Side-chain replacements in an antibody Fv against histone H1

The target was histone H1 from Bacteroidota, possibly a single domain of it: MEEKFAQLKSIVTILETDMEKFVHKGNKSAGIRLRKNLQEMRELAADLRKEILATRNNTKMKVKV

The starting binder was an antibody Fv: VH: QVQLVQSGAEVKKPGASVKVSCKASGYLSDQDRIHWVRQAPGQGLEWMGRIWIGAGLTKYAPRLQDRVTMTRDTSTSTVYMELSSLRSEDTAVYYCARLEYDDNLYWGQGTTVTVSS VL: DVVMTQSPLSLPVTLGQPASISCKSSQSLVDSDGDTSLNWFQQRPGQSPRRLIYWVSNRDSGVPDRFSGSGSGTDFTLKISRVEAEDVGVYYCMQSHPRHSTFGQGTRLEIK

Modelled complex:
Amino acid sequence: MEEKFAQLKSIVTILETDMEKFVHKGNKSAGIRLRKNLQEMRELAADLRKEILATRNNTKMKVKV
Amino acid sequence: QVQLVQSGAEVKKPGASVKVSCKASGYLSDQDRIHWVRQAPGQGLEWMGRIWIGAGLTKYAPRLQDRVTMTRDTSTSTVYMELSSLRSEDTAVYYCARLEYDDNLYWGQGTTVTVSS
Amino acid sequence: DVVMTQSPLSLPVTLGQPASISCKSSQSLVDSDGDTSLNWFQQRPGQSPRRLIYWVSNRDSGVPDRFSGSGSGTDFTLKISRVEAEDVGVYYCMQSHPRHSTFGQGTRLEIK
Repeated sequence: MEEKFAQLKSIVTILETDMEKFVHKGNKSAGIRLRKNLQEMRELAADLRKEILATRNNTKMKVKV
Repeated sequence: QVQLVQSGAEVKKPGASVKVSCKASGYLSDQDRIHWVRQAPGQGLEWMGRIWIGAGLTKYAPRLQDRVTMTRDTSTSTVYMELSSLRSEDTAVYYCARLEYDDNLYWGQGTTVTVSS
Repeated sequence: DVVMTQSPLSLPVTLGQPASISCKSSQSLVDSDGDTSLNWFQQRPGQSPRRLIYWVSNRDSGVPDRFSGSGSGTDFTLKISRVEAEDVGVYYCMQSHPRHSTFGQGTRLEIK
């Protein structure tokens, strides 16, 4: 869980150079890379959401007697 | 110009692990992905997985995900593939490759791993 | 997983004649952006594989223009307009959609 969150933060940092190239310099290749990398972030975020749900369900299954 | 140089051939027994290295002769960008592909004798190519250098994010083939680990050391421009619980069917040539959609495609020379009793 | 099926598995061709290799996927390779991550690789005898075509039809740098790729959805084709002696080898299609990549089983091209 914490590892995936750190990876999301790292990916945002990696994207900064291509964001500059795309937005301020019109670099079309940077746009293609941005979209590809954002798709991987979306997959990573989806995996993290699944882990959060699984952790929450484990907590619910621990019923006090 | 980047070249991918892999570690040498290995002979292992069933149940052991192997760790193959793949070193770039130049700089690997934090946007680069290194793929691992293996080829058993007389067989076709099998994609094993890949690692995103900057993020450390991995994707593994479902058949192998319980036994394969891919790591990187950015300070030495080296990636590693470790395969555990080796079986005779893991005997293959193991390739690392940079397969991006630019002009800089590279394949390692291959590493032969032989698993025999 | 996405299964990639190539045909034929063995392709004997006369020098100078055209060759055609089919690749079919078990599900659509079109992603949410409309891109199709279908690649073609060549492996010459005793060599590491080499990518020829990416995203269905884009030739990599240094790939001769006698190689062309086409197709959509689930059906893809690699064509060689005139086979040369150096084209001998095994050809693989590979997909990278959805989360994992898979290769076809390979097509061995031989000069008869």

Binder residues carry HC or LC for the heavy or light chain, and residues without a prefix belong to the target. Numbering runs sequentially along each chain and follows no antibody scheme. Every structure and binding effect here came from computation, not measurement.

The site was helical, with a hydrophobic patch beside charged surfaces. HC W52 lay against I11, I14, N37 and E40, with HC A55 on I11 and HC D30 and HC Q31 on I14. HC R33, HC R50 and HC K59 formed salt bridges to the acidic pair E40 and E43. On the light-chain side, LC D33 paired with R35, LC W55 rested on I32, and LC R99 leaned on E43. This design was our first incumbent, the best so far, on which each variant was built and against which it was judged.

Variant 1. We begin with HC A55->G, which removed a CDR-H2 methyl group resting on I11. The replacement was expected to weaken the complex, and the incumbent stayed. No reliable pose emerged, so we can only infer that the lost hydrophobic contact, or a more flexible backbone, was responsible.

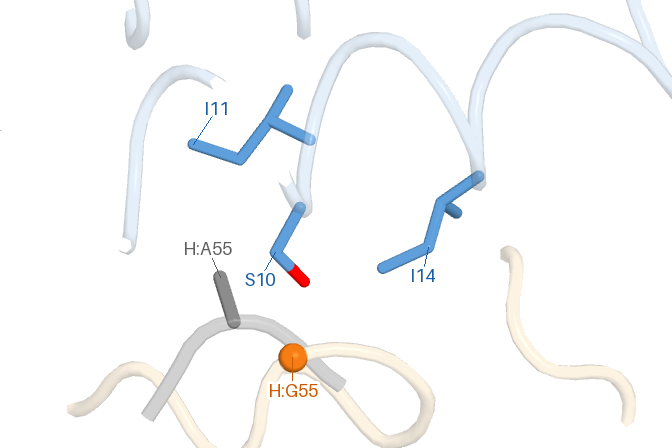
HC A55->G is shown with the old side chain in gray, the new residue in orange, and target S10, I11 and I14 in blue. In every panel, a dashed line is a polar contact in that particular model; the description keeps to bonds found in a majority of the models.

Variant 2. HC A55->I put a larger, branched side chain in place of that same methyl on I11. Afterward, the binder showed about the same predicted affinity as the incumbent, which was retained. Isoleucine reached Q7 and S10 as well as I11. Elsewhere, HC Y101 met I32 and K36 and LC S32 hydrogen-bonded to R42, while LC D33 let go of R35. The gains and losses may have cancelled.

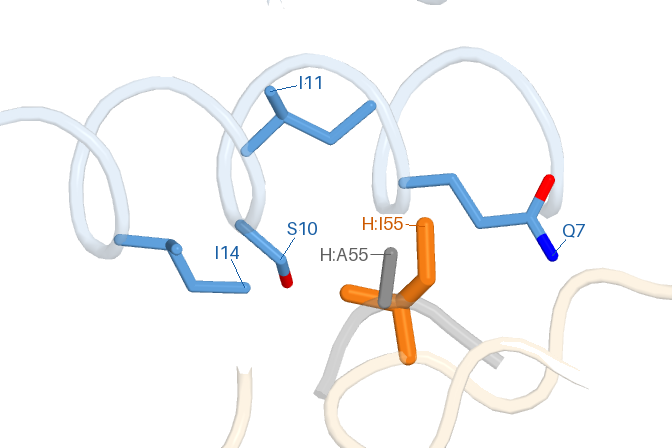
HC A55->I is shown with target Q7, S10, I11 and I14.

Variant 3. LC D31->L exchanged a CDR-L1 acid, which had no steady partner on the target, for a hydrophobic residue. The computed verdict was neutral, and aspartate stayed. Leucine found no partner either, and packing was lost between HC Q31 and I14 and between LC D33 and R35. The position apparently contributed little in this design.

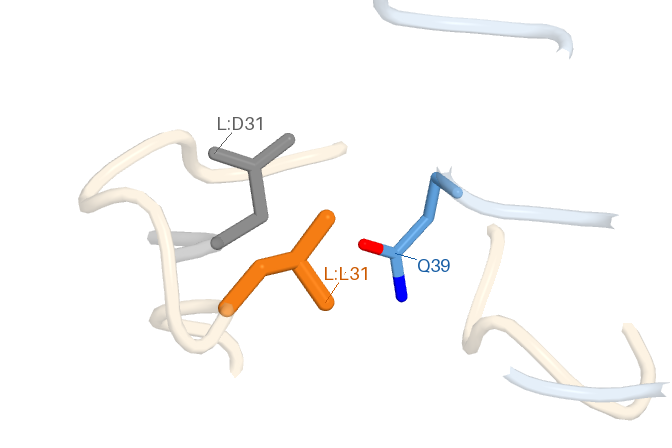
LC D31->L is shown with target Q39.

Variant 4. HC D30->F and LC R99->Y introduced aromatic rings where the old residues had touched I14 from CDR-H1 and E43 from CDR-L3, respectively. The pair compromised predicted affinity and was dropped. The complex could not be modelled with confidence. Removing a positive charge beside acidic E43 was one plausible cost, but neither replacement was tested alone.

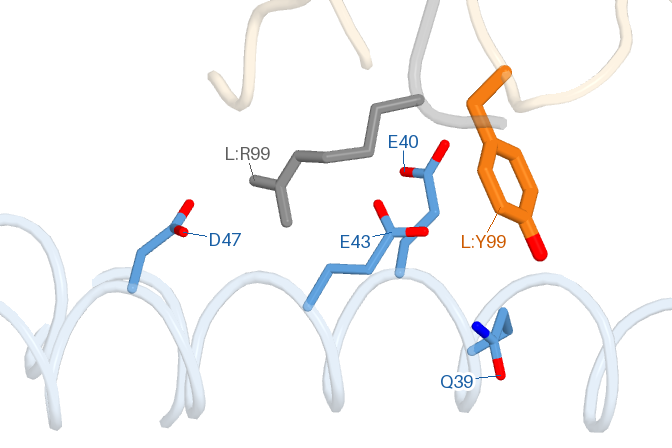
LC R99->Y is shown with target Q39, E40, E43 and D47.

Variant 5. HC Q31->D came together with HC G56->N. The CDR-H1 glutamine had lain against I14 and hydrogen-bonded to D18 and N37, while the CDR-H2 glycine only grazed Q7. Binding was expected to stay level with the incumbent, which kept its place. HC N56 made a backbone hydrogen bond to Q7. HC D31 kept the bond to N37, but lost I14 and set a negative charge near D18. That repulsion may have offset the new bond.

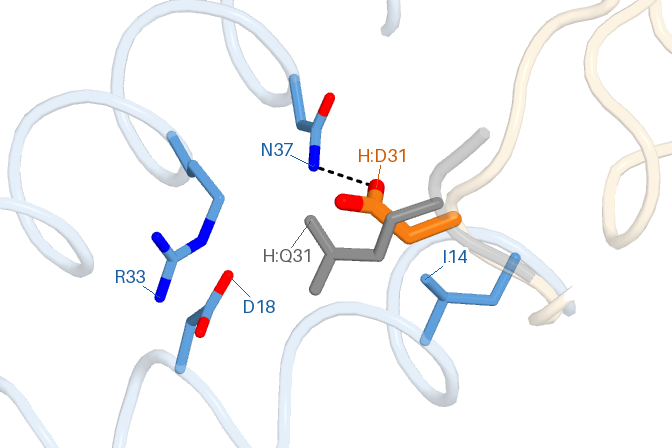
HC Q31->D is shown with target I14, D18, R33 and N37.

Variant 6. HC G54->N added an amide to CDR-H2 where glycine had brushed S10 and I14. It was expected to leave the strength of the complex essentially unchanged, and was not adopted. Asparagine made the same glancing contacts, while HC W52 eased off E40 and LC D33 lost its packing on R35. There seemed to be room for the amide, but little for it to do.

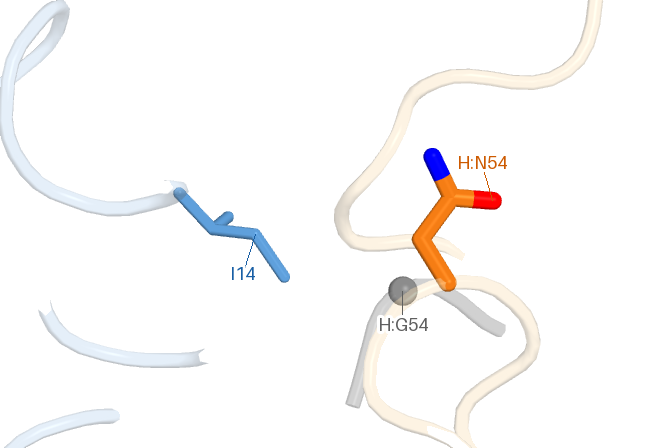
HC G54->N is shown with target I14.

Variant 7. LC W55->V shrank the CDR-L2 residue that rested on I32. Modelled affinity was on a par with the incumbent, so tryptophan remained. Valine made no lasting contact, but CDR-L1 changed partners: LC D31 hydrogen-bonded to Q39, LC S32 did so to R42, and LC D33 moved its salt bridge from R35 to R42. These polar contacts perhaps made up for the missing ring.

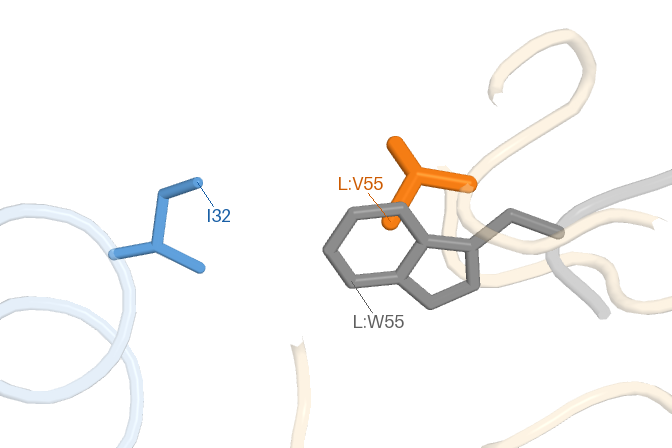
LC W55->V is shown with target I32.

Variant 8. HC A55->W placed the largest side chain where alanine met I11. The computed verdict was strongly unfavorable, and the incumbent stood. No dependable pose was found. Since isoleucine had been tolerated, the likely difficulty was fitting a broad, rigid ring into limited space against the helix.

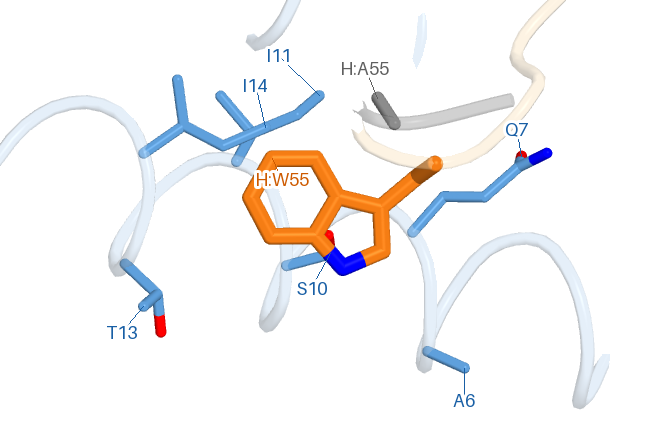
HC A55->W is laid onto the earlier design's pose, with target A6, Q7, S10, I11, T13 and I14.

Variant 9. HC G56->N now came alone, replacing the glycine that grazed Q7. It boosted predicted affinity, and this variant became the incumbent. The backbone hydrogen bond to Q7 appeared again and probably helped secure CDR-H2, although HC Q31 lost its packing on I14. Looking back, this suggested that HC Q31->D had cancelled the benefit in variant 5. A neutral pair can hide opposing effects.

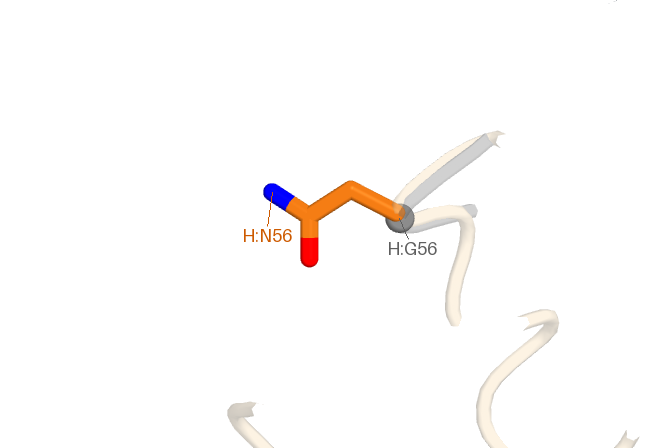
HC G56->N is shown with no target residue close enough to be drawn.

Variant 10. LC S32->E and LC P98->G changed a CDR-L1 serine that skimmed Q39 and R42 and a CDR-L3 proline that scarcely reached E43. Binding was expected to increase over the incumbent, and both replacements were carried forward. LC E32 formed a salt bridge with R42, LC G98 had no stable contact, and HC Q31 returned to I14. A longer, acidic side chain reaching an arginine offered a natural explanation, but the glycine's share could not be separated out.

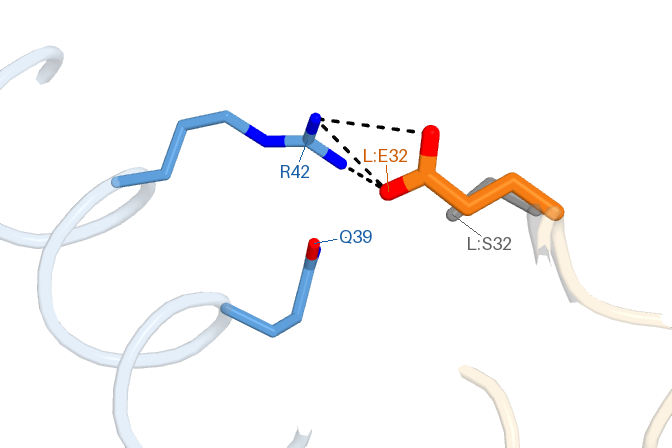
LC S32->E is shown with target Q39 and R42.

Variant 11. HC D103->N neutralized a CDR-H3 residue with no consistent target contact. The replacement was expected to strengthen the complex, and it joined the incumbent. Asparagine did not engage the target either. Nearby HC Y101, however, gained packing on D18 and hydrogen bonds to D18 and K21, while HC Q31 gave up its bonds to D18 and N37. The effect was presumably indirect, with the loss of charge letting the loop settle differently.

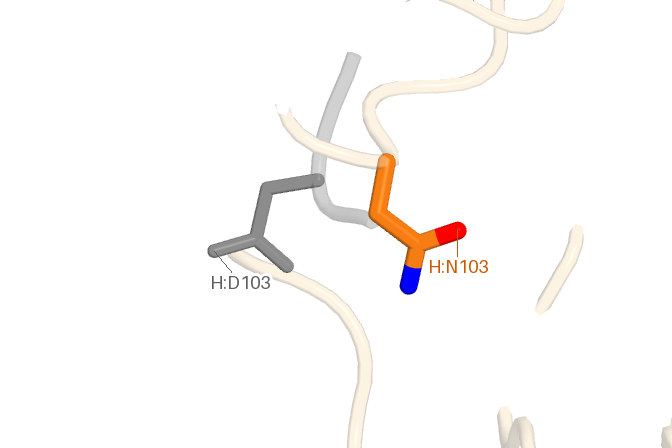
HC D103->N is shown with the old binder laid onto the new pose and no target residue near enough to draw.

Variant 12. HC A55->M replaced the alanine on I11 with a long, flexible side chain. The binder then showed a large loss in predicted affinity, and alanine stayed. Yet methionine touched S10, I11 and I14 and made a backbone hydrogen bond to Q7, so the contacts did not explain the result. Its length may have imposed a strain that the more compact isoleucine avoided, though those two were tested on different incumbents.

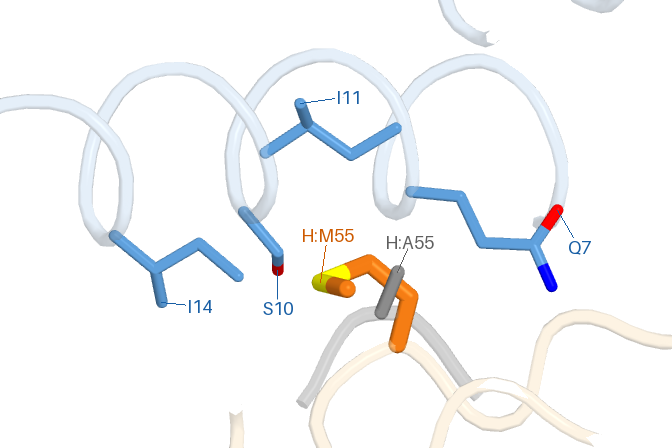
HC A55->M is shown with target Q7, S10, I11 and I14.

Variant 13. HC Y101->G removed a CDR-H3 tyrosine that lay against D18 and R33 and hydrogen-bonded to both, as well as to K21. The modelled verdict was unfavorable, and the incumbent held. Glycine kept none of those contacts. HC Q31 recovered its bonds to D18 and N37 but left I14, and LC W55 came away from I32 and K36. The tyrosine therefore seemed both to grip the target and to help position other loops.

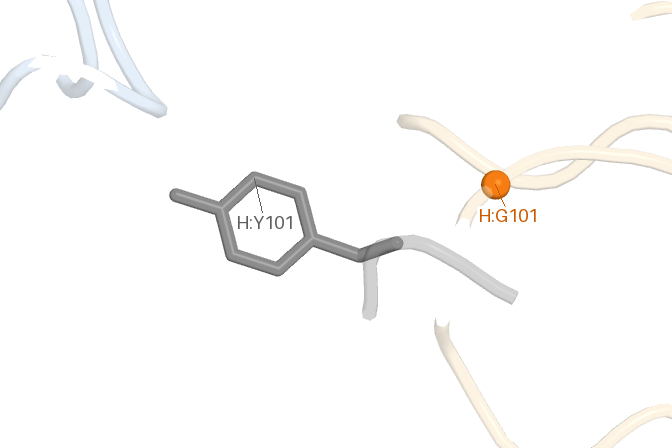
HC Y101->G is shown with the old binder laid onto the new pose and no target residue within drawing range.

Variant 14. HC W52->Q substituted a polar amide for the CDR-H2 ring spanning I11, I14, N37 and E40. It severely compromised predicted affinity and was rejected. There was no trustworthy pose to inspect, but glutamine probably could not cover the two isoleucines as the flat, hydrophobic indole had.

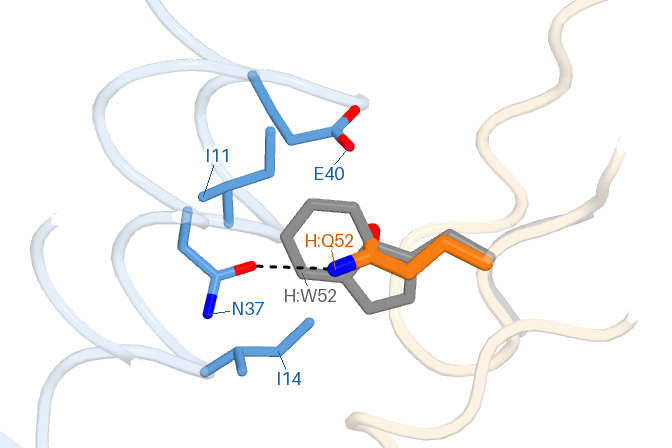
HC W52->Q is shown with target I11, I14, N37 and E40.

Variant 15. LC D33->T took the charge from a CDR-L1 residue that sat against R35 and now formed salt bridges with both R35 and K36. Binding was expected to decrease relative to the incumbent, so aspartate was kept. Threonine still touched R35 but made neither salt bridge, which suggested that charge mattered here beyond simple packing.

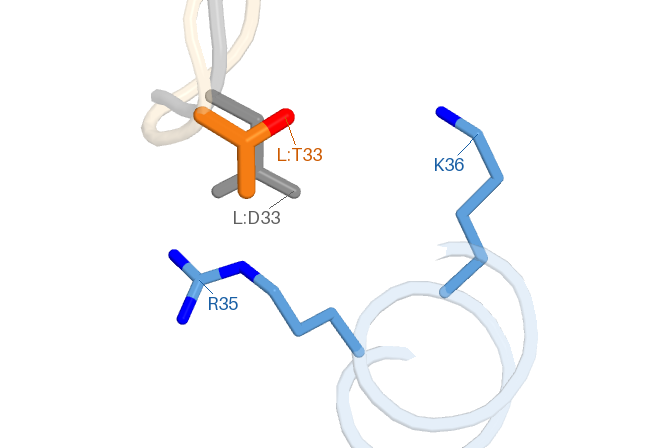
LC D33->T is shown with target R35 and K36.

The best design overall was variant 11, carrying HC G56->N, HC D103->N, LC S32->E and LC P98->G. It was predicted to bind far better than the start, and its interface was modelled with confidence.

Its sequence was: VH: QVQLVQSGAEVKKPGASVKVSCKASGYLSDQDRIHWVRQAPGQGLEWMGRIWIGANLTKYAPRLQDRVTMTRDTSTSTVYMELSSLRSEDTAVYYCARLEYDNNLYWGQGTTVTVSS VL: DVVMTQSPLSLPVTLGQPASISCKSSQSLVDEDGDTSLNWFQQRPGQSPRRLIYWVSNRDSGVPDRFSGSGSGTDFTLKISRVEAEDVGVYYCMQSHGRHSTFGQGTRLEIK

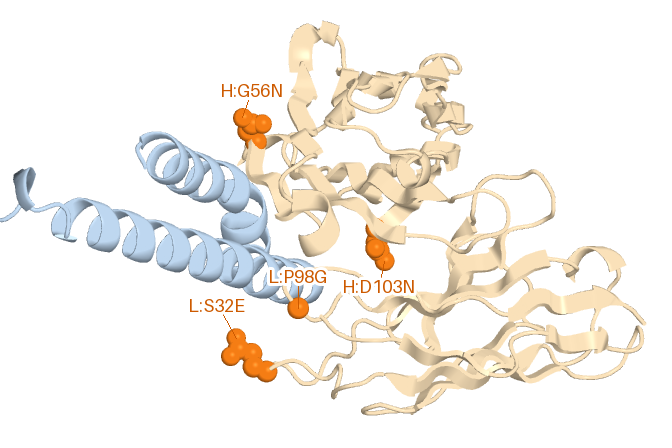
The whole final complex is shown with the target in pale blue, the binder in pale orange, and side chains that differ from the start as orange spheres.

So what did this target want from a binder? At the hydrophobic patch of I11 and I14, the predictions favored tryptophan at HC 52 beside a small alanine at HC 55, where isoleucine was tolerated. They also favored asparagine at HC 56, bonded through the backbone to Q7, and tyrosine at HC 101, reaching D18, K21 and R33, with neutral asparagine nearby at HC 103.

Around that patch, the predictions favored complementary charge. In the final model, LC D31, LC E32, LC D33 and LC D35 faced the basic residues R35, K36 and R42, although LC E32 was only tested together with LC G98. HC R33, HC R50, HC K59 and LC R99 faced the acidic residues E40, E43 and D47, a pattern that no single replacement tested.

The predictions argued against glycine, methionine or tryptophan at HC 55, against losing the rings at HC 52 and HC 101 or the charge at LC 33, and probably against an acid at HC 31 beside D18. Extra contacts alone were no assurance of better predicted binding.